Mutations in an antibody Fv directed at a Brevibacterium nucleotidyl transferase domain

The surface covered by the binder centres on a helix that carries exposed leucine and phenylalanine side chains among charged ones, bordered by a short loop, a strand and parts of neighbouring helices. It belongs to a polymerase nucleotidyl transferase domain-containing protein from Brevibacterium, and the sequence shown may be one domain of that protein. All structures and outcomes here are computed predictions, and none is a measurement.

Target: MRSEAESEMLRLVRSHASELIDSLAELGGRDISVFGSVARGEDGPDSDVDLLVDLDESVGLFRLLEMRAVAEQILGRKVDVIPRRDLKAEVLEAALLDEYRL

Starting Fv: VH: QVQLQQPGAELVKPGASVKLSCKASGYTFTDYAMNWVKQRPGQGLEWIGNVFVRTLIINYNEKFKNKATLTVDTSSSTAYMQLSSLTSDDSAFYYCVRSEDDTLAYWGQGTLVTVSA VL: EIVMTQAAPSVPVTPGESVSISCRSSKSLLYLNGYTYLNWFLQRPGQSPQLLIYRVSNRFSGVPDRFSGSGSETAFTLRTSRVEAEDVGVYYCMQTLEFPFTFGSGTKLELK

Predicted structure:
């Protein structure tokens, strides 16, 4: 329905981009992108925000859970934070076609 | 030498509040999350919640979100848990536990809270 | 919330025997990175829990090699060979895949 215009959700994420970048960088997350339904303008009011990140070598699961919690606090909604290194190649390729880099 | 120092016991009255402390040493306090775990005498373990000390993000087990309040004081490397509106169901050991990468490796000795009239 | 089930509340054992303790989760503990986030703890009488095993099968520092863990996704086993008196206590499994972190109800290892 909103595929022809930037979604309200993508606009929300862009309005917080600096805060997201800075906060996740402090935790070891870099090169943040939006992907999935929000990046394609296909999100609904209940859609999660999906973020791709690159992780510093030392980042483990609990730091990733912290990144998710920080992103959710900043955006006021459910966020998945997904390291590029954790995706299967075909899933990553698909995500990269539609990604919106922050 | 990670150490988490907790008082051994607290005796409190029903309806009151108590604030439990956990003093951390031997590591950089802000680099790790601090968790709290409840254990009633002779019973199992329940995760109460944690604080990500660097970001001050708090995650509660829904069961405890109206019972426990988690805070930290970074200047003294001390984590706190306040328990409110105490009842006999709150009588238990309470452990602070430092996160480690993807598990809970370092446990305090626990504080025994006894709620009695 | 992920439910962790330890069906046996206690297991009697004779010193020198091998013993296994089972744990099941209500959903897969496998994460996208290929790791499975299941942990085992031992609580000896009068002590705090201590970490034995993380990510199914990795022994924590200082844990004797007679302890081993195995399993996949939703079904897990802690095994100790040649049980010693110091192995007496309650064994808990725990998941750290997602909040809230959850424990099994515990399995008490008792000497006969």
């Amino acid at each position: 329905m909103r595929s022809e215009a930037e979604s309200e959700m993508l606009r929300l994420v862009r309005s917080h981009a600096s805060e997201l970048i800075d906060s996740l960088a402090e935790l070891g997350g870099r090169d943040i992108s939006v992907f999935g339904s929000v990046a394609r303008g296909e999100d609904g009011p209940d859609s999660d925000v999906d973020l791709l990140v690159d992780l510093d070598e030392s980042v483990g699961l609990f730091r990733l859970l912290e990144m998710r919690a920080v992103a959710e606090q900043i955006l006021g909604r459910k966020v998945d934070v997904i390291p590029r290194r954790d995706l299967k190649a075909e899933v990553l390729e698909a995500a990269l076609l539609d990604e919106y880099r922050l | 030498q990670v150490q988490l120092q907790q008082p051994g016991a607290e005796l409190v009255k029903p309806g009151a509040s108590v604030k439990l402390s956990c003093k951390a040493s031997g590591y950089t306090f802000t680099d790790y999350a601090m968790n709290w775990v409840k254990q009633r005498p002779g019973q199992g373990l329940e995760w109460i919640g944690n604080v990500f000390v660097r970001t001050l993000i708090i995650n509660y087990n829904e069961k405890f979100k109206n019972k426990a309040t988690l805070t930290v004081d970074t200047s003294s490397s001390t984590a706190y848990m306040q328990l409110s509106s105490l009842t006999s169901d709150d009588s238990a050991f309470y452990y602070c536990v430092r996160s480690e990468d993807d598990t809970l490796a370092y446990w305090g000795q626990g504080t025994l809270v006894t709620v009695s009239a | 919330e992920i439910v962790m089930t330890q069906a046996a509340p206690s297991v009697p054992v004779t010193p020198g025997e091998s013993v296994s303790i089972s744990c099941r989760s209500s959903k897969s503990l496998l994460y996208l990175n290929g790791y499975t986030y299941l942990n085992w703890f031992l609580q000896r009488p009068g002590q705090s829990p201590q970490l034995l095993i993380y990510r199914v099968s990795n022994r924590f520092s200082g844990v004797p090699d007679r302890f081993s863990g195995s399993g996949s996704e939703t079904a897990f086993t802690l095994r100790t060979s040649r049980v010693e008196a110091e192995d007496v206590g309650v064994y808990y499994c725990m998941q750290t895949l997602e909040f809230p972190f959850t424990f099994g109800s515990g399995t008490k290892l008792e000497l006969k």

Residues are numbered sequentially along each chain, not by an antibody convention. In the starting model, the second and third heavy-chain binding loops (CDR-H2 and CDR-H3) and light-chain CDR-L1 and CDR-L3 make most of the contacts, chiefly along the target helix from Leu61 to Gln73. Each design is built on and compared with the current lead, initially the starting Fv.

With light-chain L97W, predicted binding goes down. Leu97 sits in CDR-L3 and only grazes target Leu65. The tryptophan variant cannot be placed on the target with confidence, so its contacts are unknown. One possibility is that the large indole ring disturbs the surrounding loops while finding little target surface to cover. Leu97 stays.

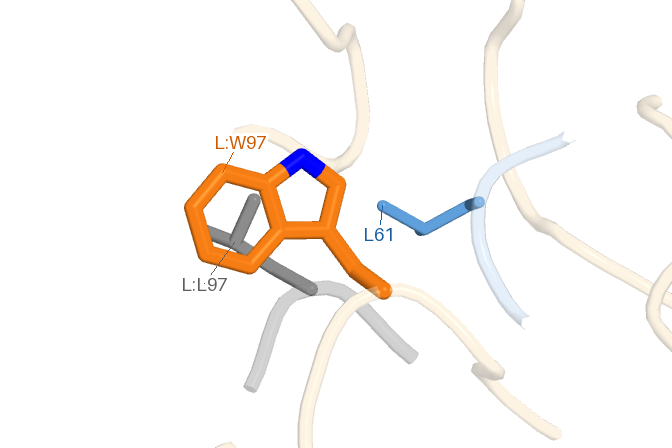
Light-chain L97W near target Leu61, with the old side chain in gray, the new one in orange and the target in blue. The close-ups each come from a single predicted structure, whose polar contacts are dashed; the discussion ignores those that don't recur across predictions.

The affinity of the heavy-chain R54E variant is estimated to be lower than that of the current lead. Arg54, in CDR-H2, rests against target Leu27 and lies near the like charge of target Arg63. Glutamate might seem to relieve that repulsion, but it yields no reliable model of the complex. Target Glu26 and Glu66 are also nearby, so the charge reversal may simply exchange one repulsion for others. Arginine is retained.

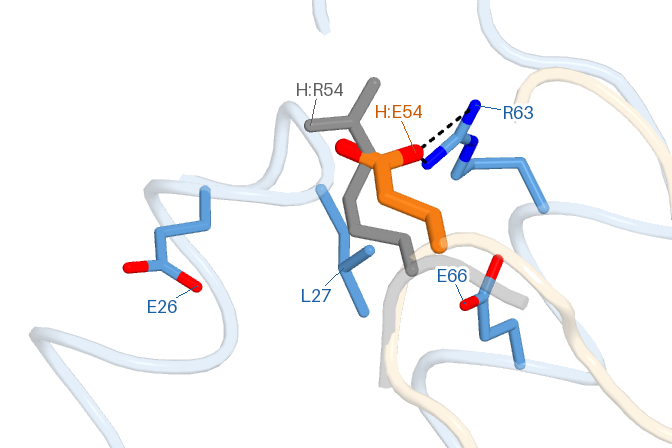
Heavy-chain R54E with target Glu26, Leu27, Arg63 and Glu66.

Heavy-chain F52Y/I57L is predicted to bring a large impairment. Both positions are in CDR-H2, where Phe52 lies against target Phe62, Leu65 and Glu66, and Ile57 covers target Ala69, Val70 and Gln73. With both mutations, the binding arrangement becomes uncertain. An added hydroxyl and a shifted branch point are small changes, which suggests a close fit to the helix, but the loss cannot be assigned to either one. Neither is kept.

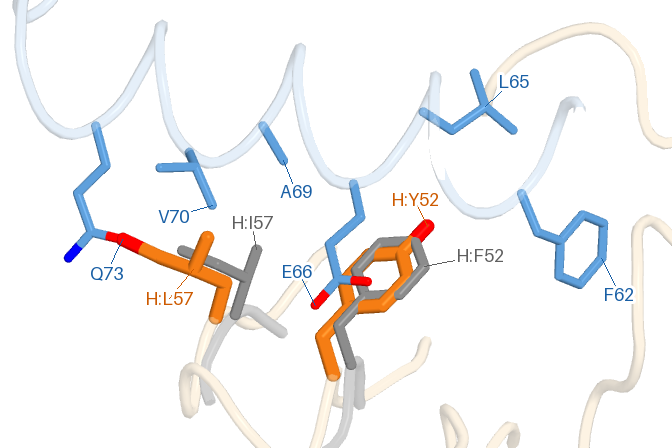
Heavy-chain F52Y/I57L with target Phe62, Leu65, Glu66, Ala69, Val70 and Gln73.

After light-chain F99Y, the binder is predicted to bind much more tightly. This CDR-L3 ring packs against target Leu65 both before and after the mutation. Elsewhere, heavy-chain Phe52 and light-chain Phe101 lose contact with Leu65, and heavy-chain Arg54 is no longer close to target Arg63. Tyrosine preserves the aromatic surface while adding a polar tip, and the easing of a repulsion may help, but the contacts do not account for so large a gain. This design becomes the current lead.

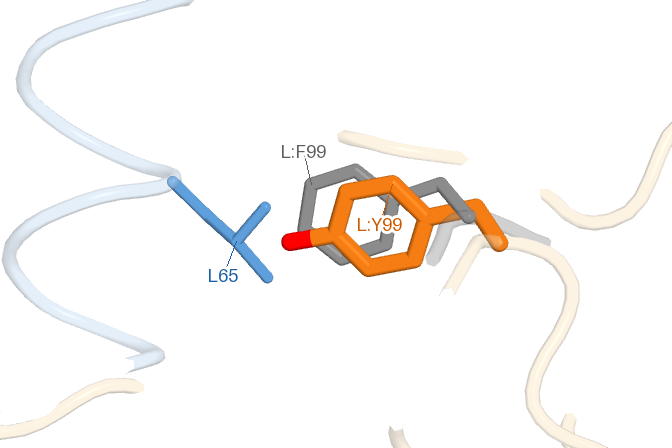
Light-chain F99Y with target Leu65.

If the binder carries light-chain Y37A, its complex with the target is expected to form far less readily. Tyr37, in CDR-L1, packs against target Leu61 at the start of the helix, whereas alanine hardly reaches it. The ring probably provides a broad face that shields the leucine from water, which a methyl group cannot do. Tyrosine remains.

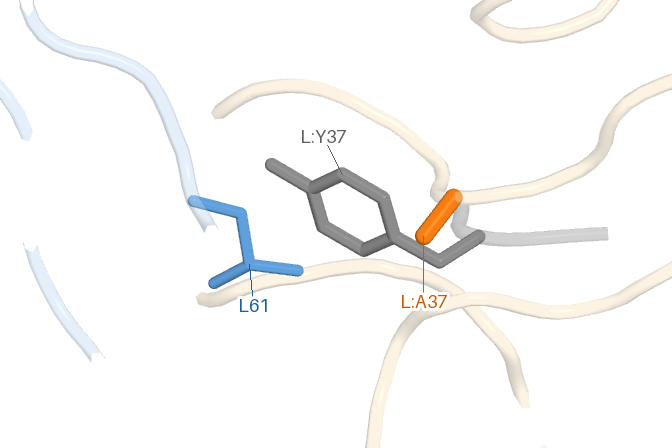
Light-chain Y37A with target Leu61.

The next design, heavy-chain F52W/light-chain Y37I, greatly harms predicted binding. In the current lead, heavy-chain Phe52 contacts target Phe62 and Glu66, and light-chain Tyr37 contacts target Leu61. No dependable placement emerges for the variant. Tryptophan may crowd the helix, and isoleucine may lack the reach and flat face of tyrosine. Both readings agree with the earlier designs at these positions, although the two effects cannot be separated. The pair is discarded.

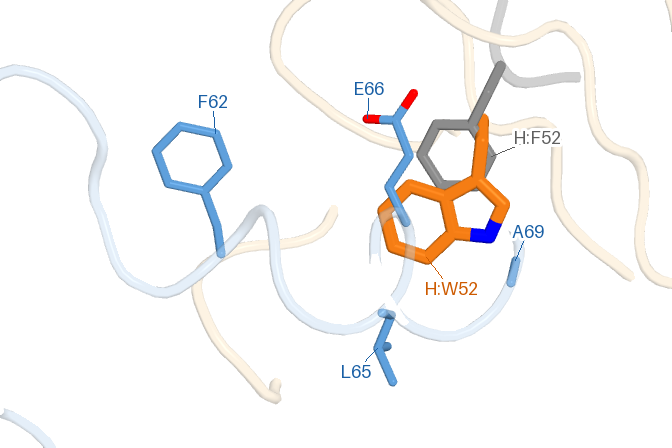
Heavy-chain F52W with target Phe62, Leu65, Glu66 and Ala69.

With heavy-chain T55G/light-chain Y31R, predicted binding drops sharply. Heavy-chain Thr55, in CDR-H2, hydrogen-bonds to target Glu66 and packs against it and Val70, while light-chain Tyr31, in CDR-L1, lies on target Leu64. The variant's position on the target is unresolved. Glycine removes both the hydroxyl and the methyl group of threonine, and arginine brings a charge to a nonpolar contact near target Arg68. Either could be responsible, and neither is carried forward.

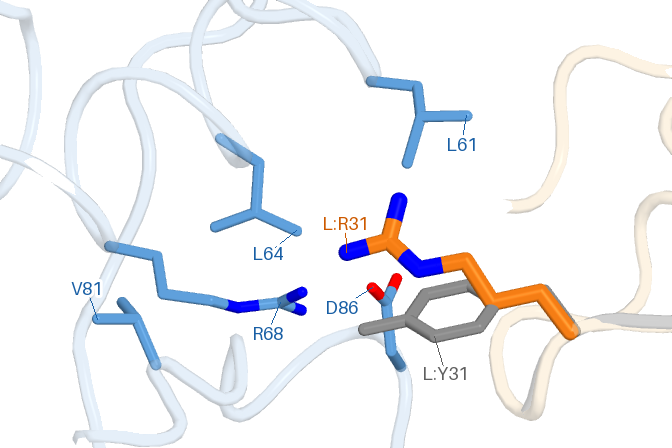
Light-chain Y31R, laid onto the earlier design's pose, with target Leu61, Leu64, Arg68, Val81 and Asp86.

For heavy-chain I57Q, the estimated affinity is far below that of the current lead. The contacts of Ile57 with target Ala69, Val70 and Gln73 give way to a model too uncertain to interpret. Alanine and valine offer no side-chain partners for an amide, and this patch probably suits the compact, branched hydrocarbon of isoleucine better than a flexible polar chain. The lead is unchanged.

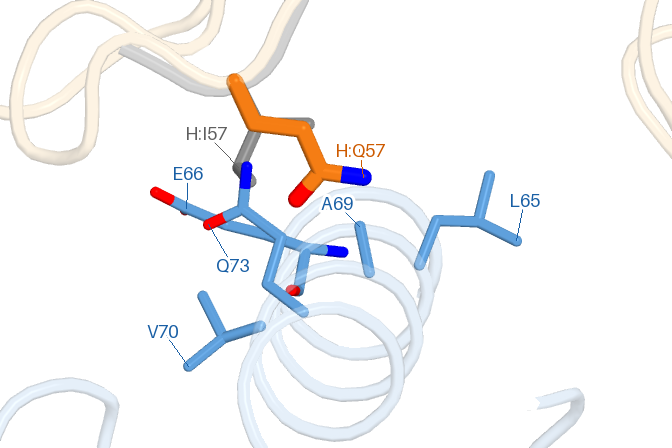
Heavy-chain I57Q, laid onto the earlier design's pose, with target Leu65, Glu66, Ala69, Val70 and Gln73.

Heavy-chain I57M is a predicted impairment, and a large one. Methionine keeps a nonpolar side chain at the position facing target Ala69, Val70 and Gln73, yet it also gives no trustworthy complex. Hydrophobicity alone therefore seems insufficient. Glutamine, methionine and the leucine tried alongside F52Y all lack isoleucine's branch at the beta carbon, which may fit the helix or steady CDR-H2. Ile57 is kept.

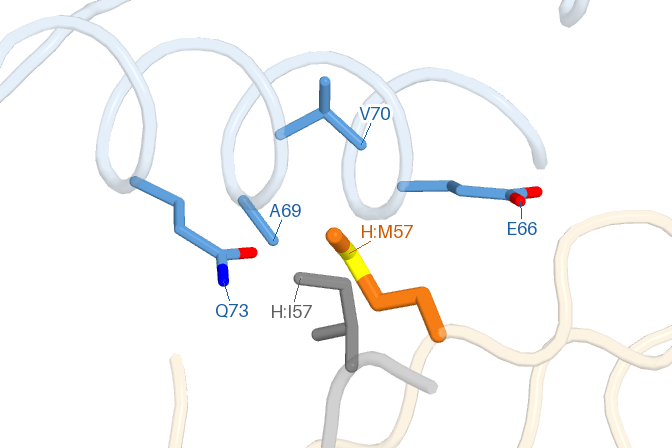
Heavy-chain I57M with target Glu66, Ala69, Val70 and Gln73.

After heavy-chain E100D/D101R, the binder is predicted to bind more tightly. In CDR-H3, position 100 only brushes target Phe62 as either acid. Asp101 forms backbone-to-backbone hydrogen bonds with target Leu61 and Phe62. Arg101 keeps these, adds hydrogen bonds to the backbone of target Ser58 and Val59, and packs against Gly60. Heavy-chain Phe52 also regains target Leu65, while light-chain Thr96 loses target Phe62.

Arginine is long and has several hydrogen-bond donors, which suits the backbone carbonyls of a loop and may offset its proximity to target Arg85. The new contacts point to position 101, but this design does not separate the two mutations. Both enter the current lead.

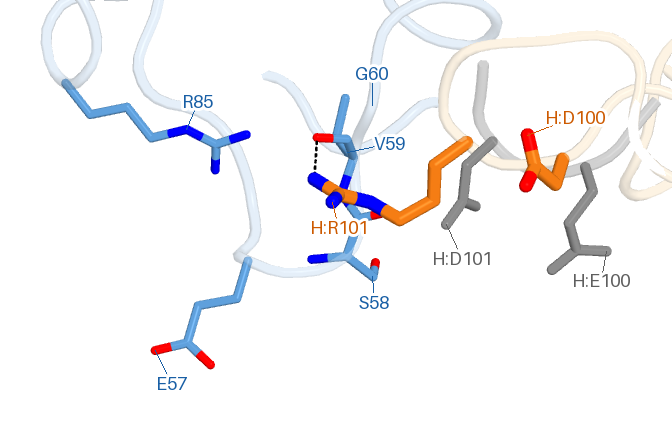
Heavy-chain E100D/D101R with target Glu57, Ser58, Val59, Gly60 and Arg85.

If heavy-chain R101Y is introduced, the complex is predicted to form much less readily. Tyrosine preserves the backbone bonds to target Leu61 and Phe62 but loses the interactions with Ser58, Val59 and Gly60, and heavy-chain Asp102 no longer packs against Leu61. Removing the positive charge near target Arg85 evidently does not compensate. A rigid ring seems unable to engage the loop as arginine does, and Arg101 stays.

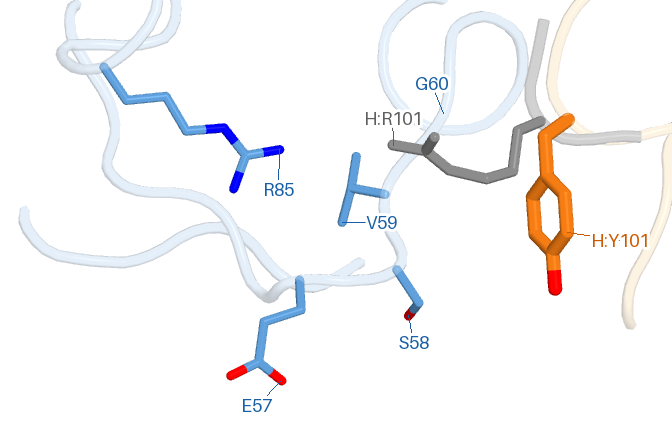
Heavy-chain R101Y with target Glu57, Ser58, Val59, Gly60 and Arg85.

Heavy-chain S99R/L104V is computed to hurt binding severely. Within CDR-H3, Ser99 packs against target Phe62, and Leu104 makes only marginal contact with the same ring in the current lead. The variant has no well-defined bound arrangement. Arginine could overfill the space beside Phe62, or valine could alter the support of the loop, and this design alone cannot distinguish the two. It is not adopted.

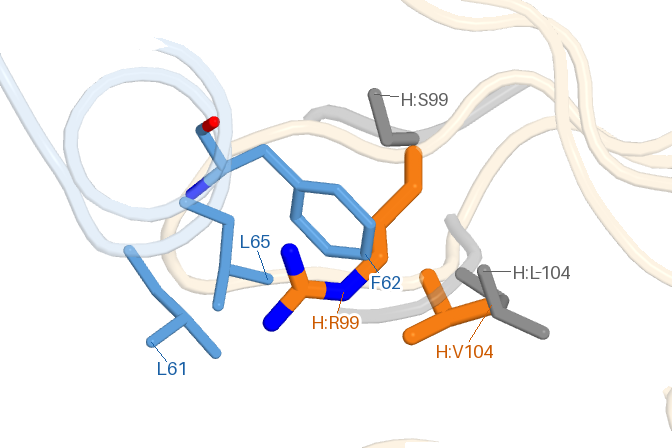
Heavy-chain S99R/L104V, laid onto the earlier design's pose, with target Leu61, Phe62 and Leu65.

With heavy-chain S99R alone, predicted binding falls steeply. The serine contact with target Phe62 is again replaced by an unreliable model, so this mutation is enough to produce a large loss, while the effect of L104V remains unknown. A small residue probably leaves room for the target's ring, whereas arginine brings bulk and a positive charge near target Arg63. Serine is retained.

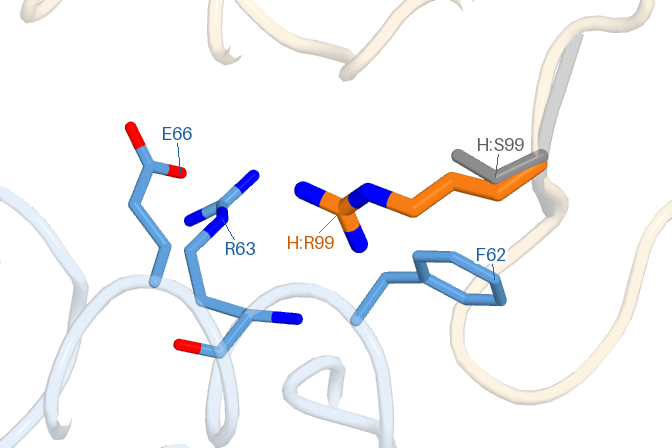
Heavy-chain S99R, laid onto the earlier design's pose, with target Phe62, Arg63 and Glu66.

The heavy-chain R101N variant has a much lower estimated affinity than the current lead. Asparagine keeps the contact with target Gly60 and the backbone bonds to Leu61 and Phe62, but not the hydrogen bonds to Ser58 and Val59. Heavy-chain Asp102 also loses its packing against target Leu61 and its hydrogen bond to that residue's backbone. Aspartate, tyrosine and asparagine all lack arginine's bonds to the loop, which suggests that both reach and donor groups matter. The lead keeps Arg101.

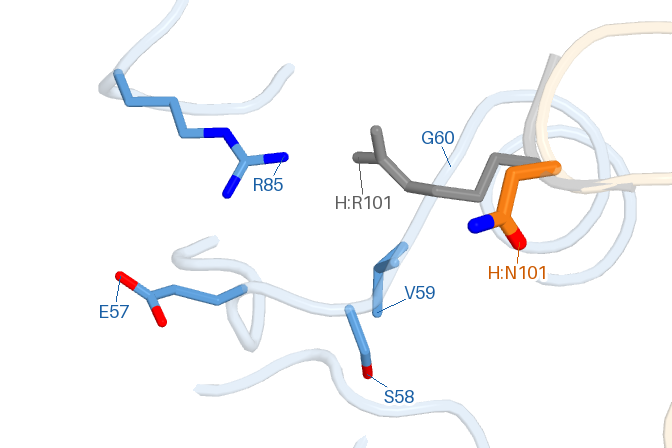
Heavy-chain R101N with target Glu57, Ser58, Val59, Gly60 and Arg85.

Light-chain L97V brings a predicted improvement in binding. Neither leucine nor valine makes a persistent target contact here, but CDR-L1 gains contacts: light-chain Tyr31 with target Leu61, light-chain Leu32 with target Asp80, and light-chain Asn33 with target Pro83. Heavy-chain Asp102 loses its packing against target Leu61. The effect appears indirect, with a smaller side chain perhaps letting CDR-L1 settle against the target, a reading consistent with the earlier loss on introducing tryptophan. The mutation is kept.

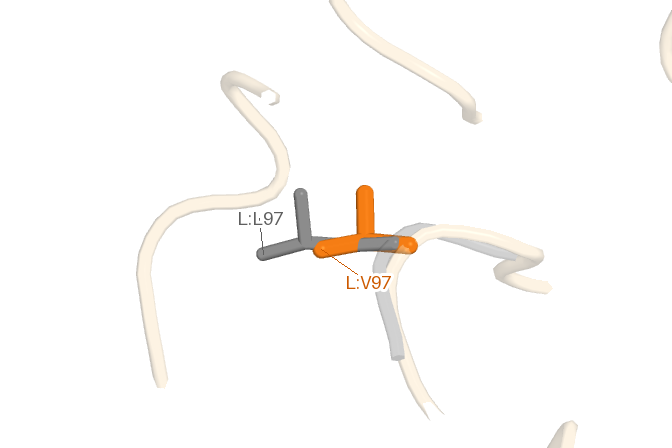
Light-chain L97V, with no target residue close enough to be drawn.

This design is the best overall, combining heavy-chain E100D/D101R with light-chain L97V/F99Y. It is predicted to bind far better than the starting Fv, and its interface is modelled with confidence.

Final Fv: VH: QVQLQQPGAELVKPGASVKLSCKASGYTFTDYAMNWVKQRPGQGLEWIGNVFVRTLIINYNEKFKNKATLTVDTSSSTAYMQLSSLTSDDSAFYYCVRSDRDTLAYWGQGTLVTVSA VL: EIVMTQAAPSVPVTPGESVSISCRSSKSLLYLNGYTYLNWFLQRPGQSPQLLIYRVSNRFSGVPDRFSGSGSETAFTLRTSRVEAEDVGVYYCMQTVEYPFTFGSGTKLELK

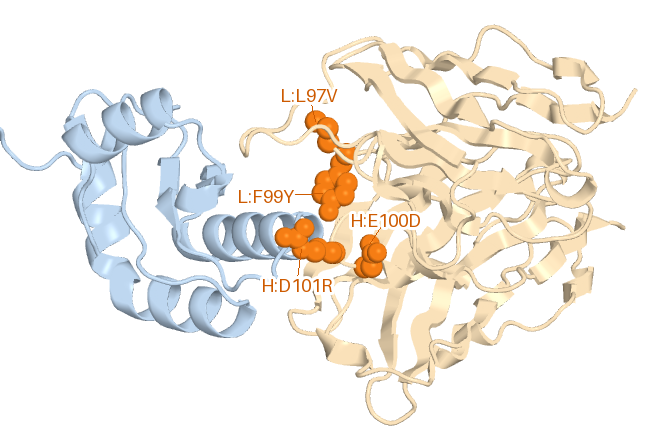
The whole final complex, with the target in pale blue, the binder in pale orange and the side chains that differ from the start as orange spheres.

For this target, the predictions favor close, largely nonpolar coverage of the helix. Target Leu61 is met by light-chain Tyr31 and Tyr37, and target Phe62 and Leu65 by heavy-chain Phe52 and light-chain Phe101, with a small heavy-chain Ser99 beside Phe62. Farther along, heavy-chain Thr55 supplies a hydroxyl for target Glu66, and beta-branched heavy-chain Ile57 covers target Ala69 and Val70. At the edges, the models favor arginine at heavy-chain 101, bonding to the backbone of target Ser58 and Val59, and at heavy-chain 54, which forms a salt bridge with target Glu26 in the final complex despite lying near Arg63 again. In CDR-L3 they favor valine at 97 and tyrosine at 99, although neither is a main contact in that complex.

The predictions argue against a bulky residue at light-chain 97, arginine at heavy-chain 99, an acid at heavy-chain 54, unbranched replacements for heavy-chain Ile57, and loss of the light-chain Tyr37 ring or the heavy-chain Arg101 guanidinium. The preferences at heavy-chain 52 and 55 and light-chain 31 are less certain, because those positions change only in combination with others.